The target is an Rrf2 family transcriptional regulator from the bacterial candidate phyla, and its partner here was a 77-residue minibinder.

Target sequence: MTFSRECDYALKGLALLAAEAGARPLMLAEIAAREELPQSFLSKIFHKLLKHGLLVSHRGVQRGYTLARDPWAIPLRAILEAIEGPDLFDRCMFSHQRCGEGTSCLIHVAWRDVRPQVQAAFEKITLQDLVNARGAATGIGNVLESRRDQYP

Starting binder: RLRELRRAYRKVKRLARKVEAAKEAGASEEFLKELNRRYVEIALEEAKKLGIEVPEDEEFTIEDMAFILAEEVEEAQ

In silico complex, binder last:
Amino acid sequence: MTFSRECDYALKGLALLAAEAGARPLMLAEIAAREELPQSFLSKIFHKLLKHGLLVSHRGVQRGYTLARDPWAIPLRAILEAIEGPDLFDRCMFSHQRCGEGTSCLIHVAWRDVRPQVQAAFEKITLQDLVNARGAATGIGNVLESRRDQYP
Amino acid sequence: RLRELRRAYRKVKRLARKVEAAKEAGASEEFLKELNRRYVEIALEEAKKLGIEVPEDEEFTIEDMAFILAEEVEEAQ
Repeated sequence: MTFSRECDYALKGLALLAAEAGARPLMLAEIAAREELPQSFLSKIFHKLLKHGLLVSHRGVQRGYTLARDPWAIPLRAILEAIEGPDLFDRCMFSHQRCGEGTSCLIHVAWRDVRPQVQAAFEKITLQDLVNARGAATGIGNVLESRRDQYP
Repeated sequence: RLRELRRAYRKVKRLARKVEAAKEAGASEEFLKELNRRYVEIALEEAKKLGIEVPEDEEFTIEDMAFILAEEVEEAQ
């Protein structure tokens, strides 16, 4: 199961902001450079995130973006719905249409029962959980390289 | 360059407001989609004149284009 490229990029940008932990706002160009994304595409994504209250835009000397809420308070579901729309979990997993719109769908009945469970899971996973998982993988690599230096 | 960026931003923002006004007036979704497409073409031409790279993505709205230009203005200040 894969979400859109916009979701992937939104998660990357949000995770970077969360990892900086409110140290300072990051400018869009800086985030785009670090994540190797087209700046105008990231701008489109950040526009959606702003509209859904996930980001704060700062002007003046410390201009850029910060998270609007603590990463522990941002469920993955909120990010996905901000990008894909509030009907994300009303869509059929196997077609581009909303469920029940003129498609023969025995699978639709099964998905209708499973969807609330997927929604609940994405409500429990937070932005901070994603940052911690990414940092654990990076931290494991960094720790191993530091231990390599410690044990010549 | 900042003056040209601000001029382009104001032009594109005005187009975005026209789409919103049409929506408030009850224009059909089909009409709004075509109006948006035409205005995005204008905004892309403005961006091109200013050397701003915008991927050709059918999912850009005129509001997205206004935001892109607003970010360029912020970066140029």

The site centred on a helical stretch of the target carrying S40, S43, K44, H47 and L50, with M27, L28, A29, Y65, R59 and R63 nearby. The binder met it with its third helix and the loop before it. Binding was never measured, so every structure and outcome here is a computed prediction. Each mutant was built on, and compared with, the best design so far, called the reference.

For the first mutant, E71M, the predicted verdict was an impaired binder. The binder's E71, on helix 3, had rested against target L28 and Y65 and hydrogen-bonded to the tyrosine. Methionine gave up that polar group while staying long, and the model could not place the mutant reliably.

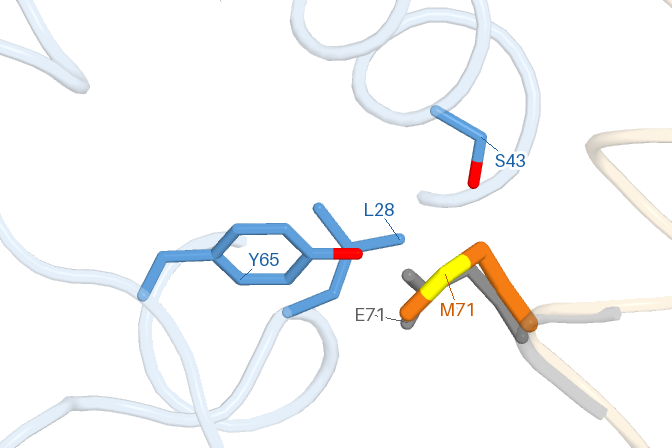
E71M near target L28, S43 and Y65, with the old side chain gray, the new one orange and target residues blue. Dashes in these pictures mark polar contacts in a single prediction; some don't hold up in repeat predictions, and the text doesn't count them.

The E71D and E74P pair was predicted to hurt binding, again without a dependable pose. The binder's E74 had formed a salt bridge with target R59 and a backbone hydrogen bond to R63. Proline removes that charge and tends to disrupt helices, while aspartate shortens the reach toward target Y65. Either could have mattered.

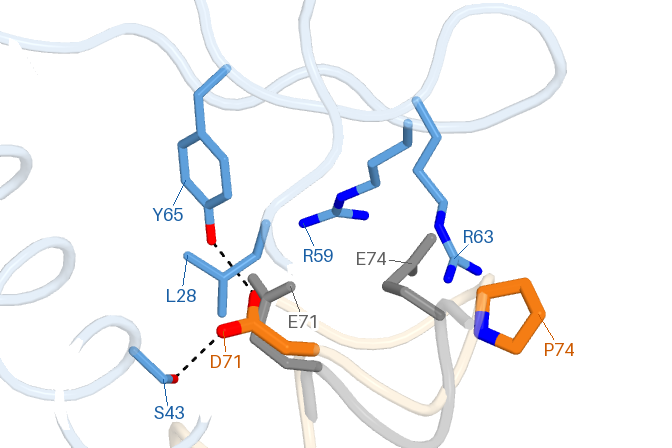
E71D and E74P with target L28, S43, R59, R63 and Y65.

V19H with I68M was modelled as affinity-enhancing and became the reference. Position 19, on helix 1, had no lasting target contact in either form. On helix 3, I68 had touched target S40, whereas the longer, flexible methionine also reached S43. Binder F60 gained contact with S40 too. Closer packing plausibly helped, though neither edit was tested alone.

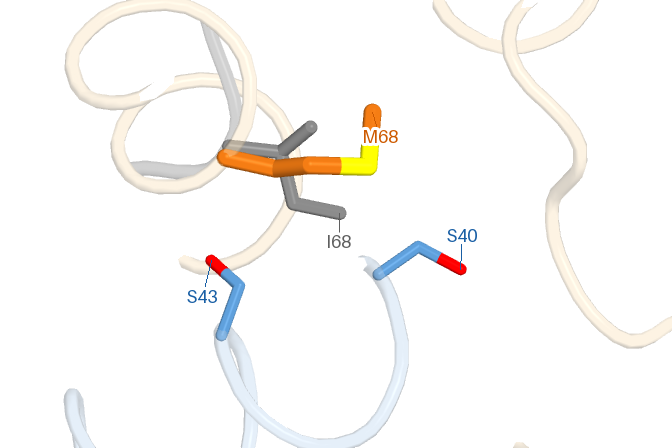
I68M beside target S40 and S43.

For E53I with E71F, the predicted verdict was a severely impaired binder, with no trustworthy pose. The binder's loop residue E53 had hydrogen-bonded to target S40 through its backbone. Isoleucine may have reshaped that loop, or the phenyl ring at 71 may have been too bulky beside target L28 and Y65.

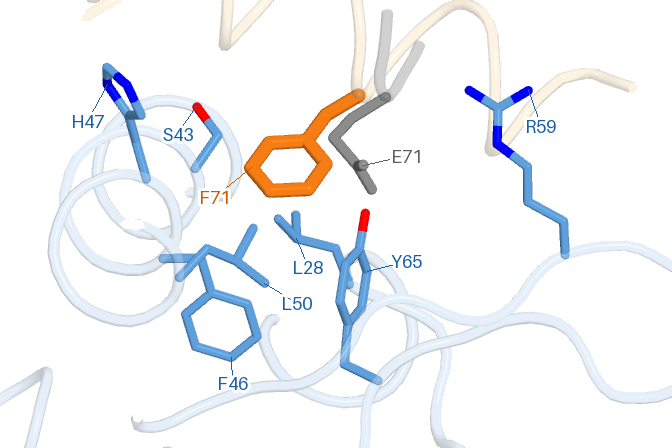
E71F among target residues including L28, F46, H47 and Y65.

The V54H and E75M changes were expected to weaken binding. Loop position 54 only grazed target S40 before and after. The binder's E75, on helix 3, had lain against target M27 and A29 and hydrogen-bonded to the backbone of L28 and A29. Methionine touched M27 and Q39, but it cannot replace a carboxylate as a partner for backbone amides, a likely reason for the decline.

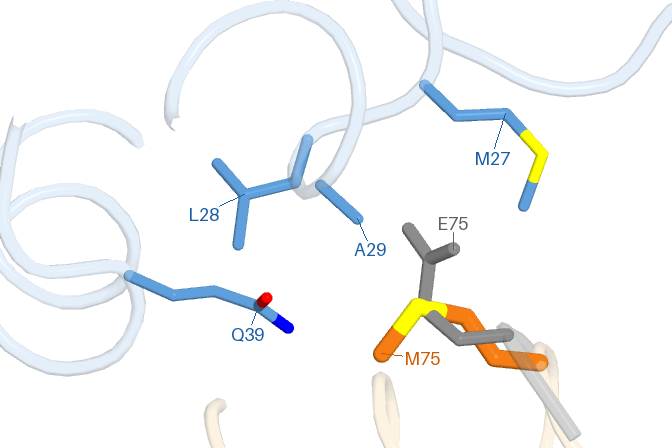
E75M with target M27, L28, A29 and Q39.

F60L came out as affinity-lowering in the prediction, and its pose was uncertain. From the binder's loop, F60 had leaned on target S40 and K44. Leucine is also hydrophobic, so the ring's size and flat shape seemed to matter.

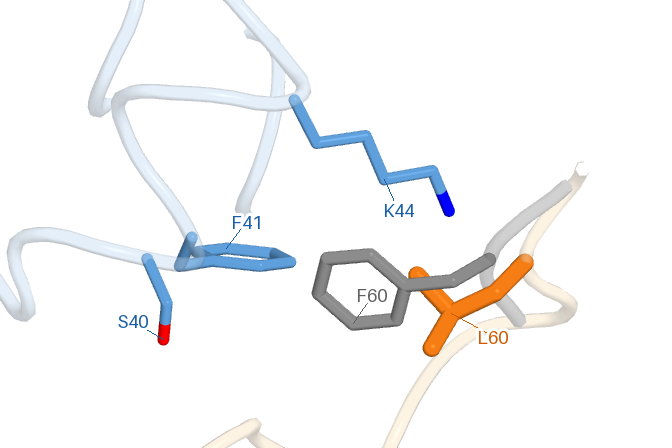
F60L near target S40, F41 and K44.

For D64N with F67L, the computed verdict was a much poorer binder, which the model could not dock convincingly. On helix 3, D64 had touched target K44 and hydrogen-bonded to H47, while F67 had covered S43, H47 and L50. The mutant lost both a charge beside a lysine and a broad aromatic surface, so the cost could not be divided.

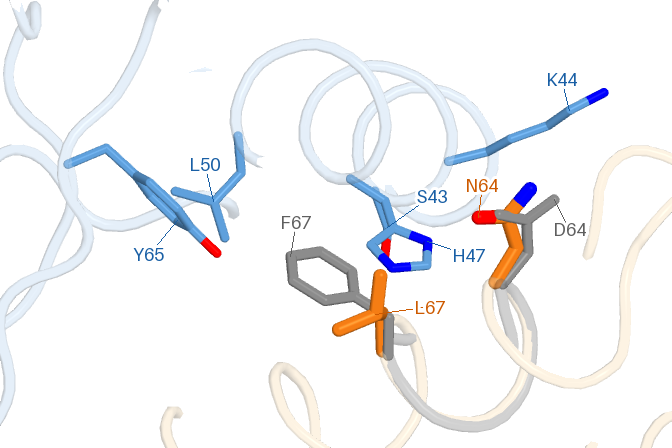
F67L and D64N laid onto the reference pose, near target S43, K44, H47, L50 and Y65.

The D57T and F67I pair was predicted to hurt binding badly and also lacked a reliable pose. Threonine removed the charge with which the binder's loop residue D57 had paired with target R5. Still, both mutants that swapped F67 for a smaller aliphatic residue had fallen sharply, suggesting that the ring was important.

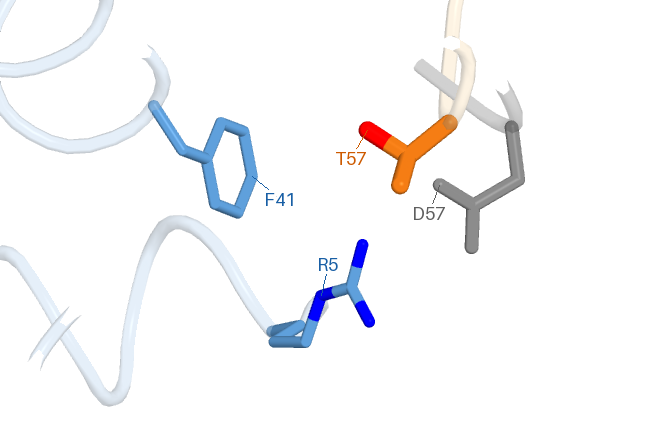
D57T laid onto the reference pose, near target R5 and F41.

E71M, now on the reference carrying H19 and M68, was modelled as affinity-lowering. This time there was a pose to inspect. Methionine only brushed target L28 and Y65, and the hydrogen bond to Y65 was gone. Binder E75 gained contact with L28, but E74 lost a salt bridge to target R63. The long hydrophobic chain apparently offered little useful packing.

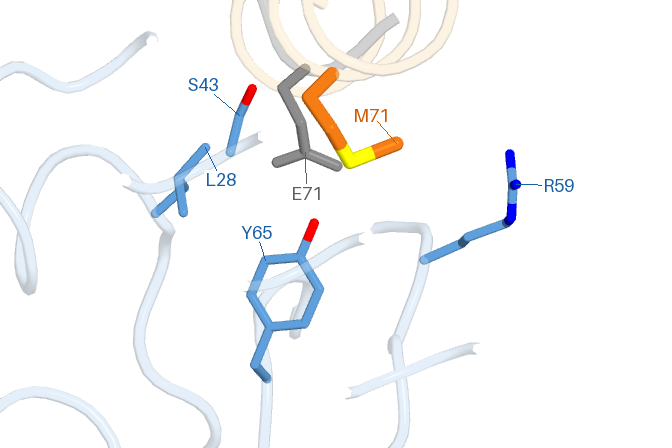
E71M with target L28, S43, R59 and Y65.

For P55A with E58P, the predicted verdict was an equivalent binder, so the reference stayed. In the binder's loop, P55 had skimmed target S40 and F41, and alanine made a backbone hydrogen bond to S40. Proline at 58 gave up contacts with target R5 and F41, along with an unfavorable approach to E6. Binder D57 moved from R5 to F41 and K44, E59 lost its backbone bond to K44, and E75 gained a hydrogen bond to Q39. Gains and losses seemed to cancel.

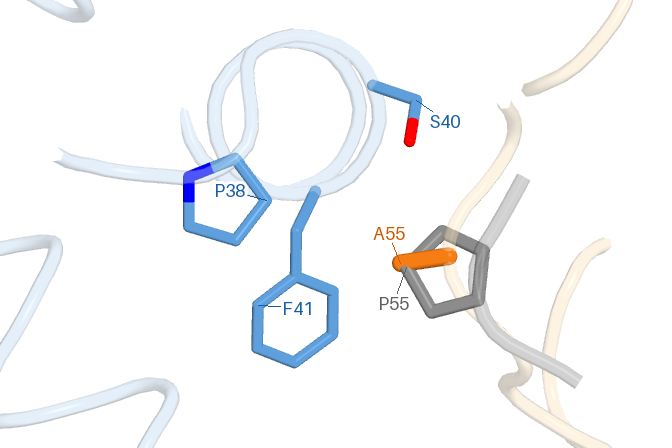
P55A beside target P38, S40 and F41.

The E63N and E75M changes were expected to hurt binding. Position 63, on helix 3, was only in slight contact with target H47 either way. M75 still lay against target M27 and A29 but lacked glutamate's hydrogen bonds to the target backbone. Both mutants containing E75M had now declined, pointing to those bonds.

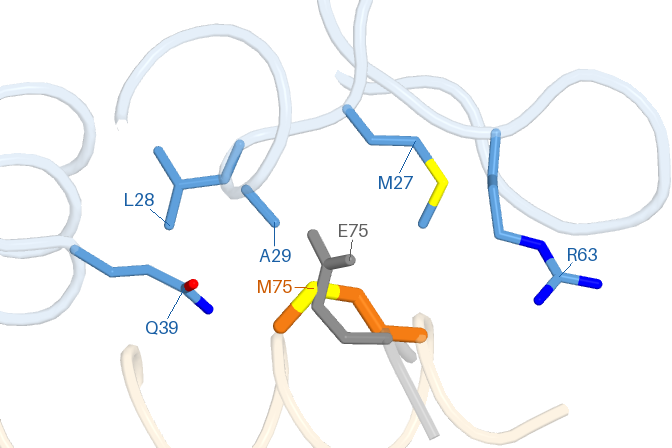
E75M with target M27, L28, A29, Q39 and R63.

E71A was modelled as affinity-enhancing and became the reference. Alanine gave up the hydrogen bond to target Y65 and hardly reached Y65 or L28. Binder E74 exchanged its salt bridges with target R59 and R63 for a hydrogen bond to the G60 backbone, and E75 settled against L28. The bond to Y65 was evidently dispensable. A small, uncharged residue may have let the helix seat better, which would fit the poorer showing of methionine and of the mutants containing phenylalanine or aspartate here.

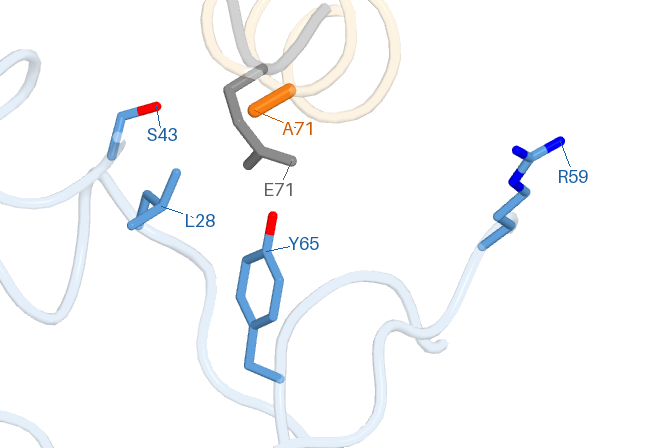
E71A with target L28, S43, R59 and Y65.

For P55S with E72R, the predicted verdict was an improved binder, and both edits were carried forward. Serine lost proline's faint contacts with target S40 and F41. On helix 3, E72 had grazed target Q39, and arginine grazed both Q39 and S40. Such small shifts did not explain the gain.

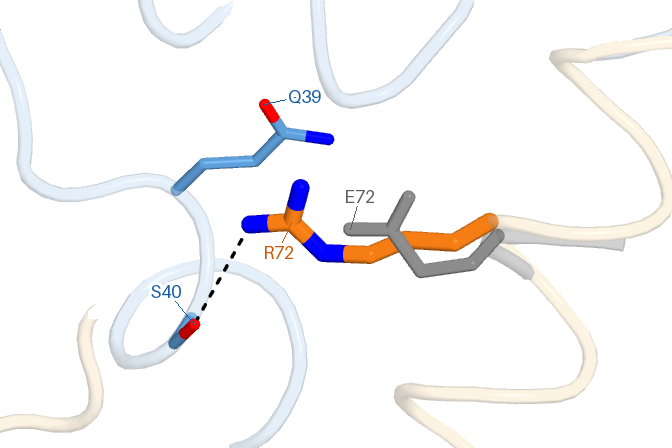
E72R near target Q39 and S40.

The R17E and E53F pair was predicted to hurt binding severely. Position 17, on helix 1, stayed out of regular contact with the target. F53 lost the backbone hydrogen bond to target S40 and found no replacement, while binder E75 lost a backbone bond to target R63. Phenylalanine has the same backbone groups as glutamate, so the loop had probably shifted.

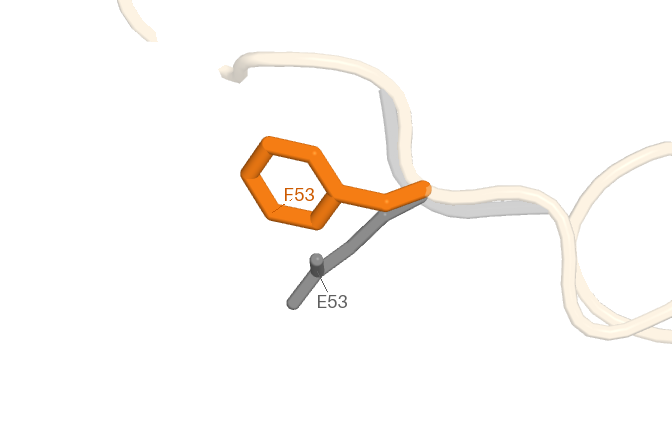
E53F, with the earlier binder laid onto the new pose and no target residue close enough to draw.

F60W with M68I was modelled as strongly affinity-lowering. Tryptophan kept contact with target K44 but touched F41 in place of S40, while the restored isoleucine reached S40 and S43 as methionine had. Binder R72 gained contact with target Q39, and D64 traded its hydrogen bond to H47 for a salt bridge with K44. The larger ring may have nudged the interface out of position, though the edit at 68 could also have contributed.

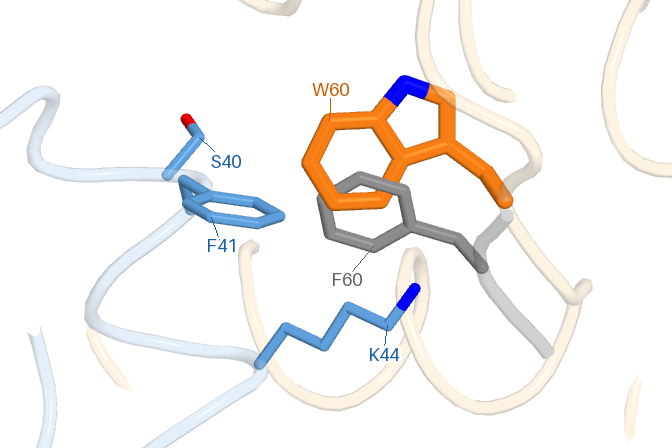
F60W with target S40, F41 and K44.

For R17E with E63D, the predicted verdict was an equivalent binder, and neither edit was kept. Position 17 again made no persistent contact, and aspartate at 63 skimmed target H47 just as glutamate had. Since R17E was tolerated here, E53F was the likelier cause of the earlier drop.

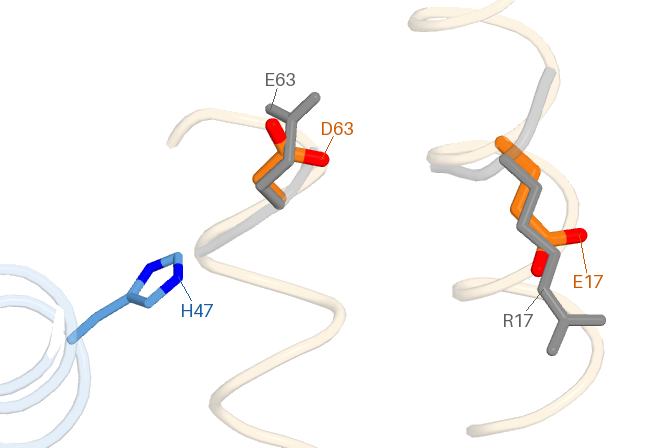
E63D and R17E, with target H47.

The best design overall carried V19H, P55S, I68M, E71A and E72R. It was predicted to bind far better than the start, with a confidently modelled interface.

Final binder: RLRELRRAYRKVKRLARKHEAAKEAGASEEFLKELNRRYVEIALEEAKKLGIEVSEDEEFTIEDMAFMLAARVEEAQ

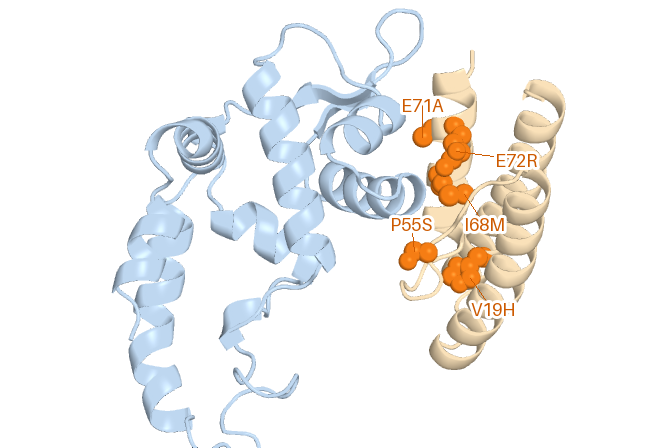
The final complex, with the target pale blue, the binder pale orange and side chains that differ from the start as orange spheres.

For this target, the predictions favored a pair of phenylalanines on the binder: F60 against target S40 and K44, and F67 across S43, F46, H47, L50 and Y65. Beside them, they favored methionine at 68 over target S40 and S43, and a small alanine at 71 facing L28 and Y65. Only the evidence for F60 and A71 came from single edits.

Acidic binder residues completed the modelled interface. D64 bonded to target H47, E75 to the backbone of L28 and A29, and E74 to the backbone of G60 while lying against R59 and R63. In the loop, E53 held its backbone against target S40, and D57 and E58 paired with R5, although that region could rearrange. The predictions argued against resizing either phenylalanine, putting a long or bulky hydrophobic residue at 71, and replacing the glutamates at 53 or 75 with hydrophobic side chains.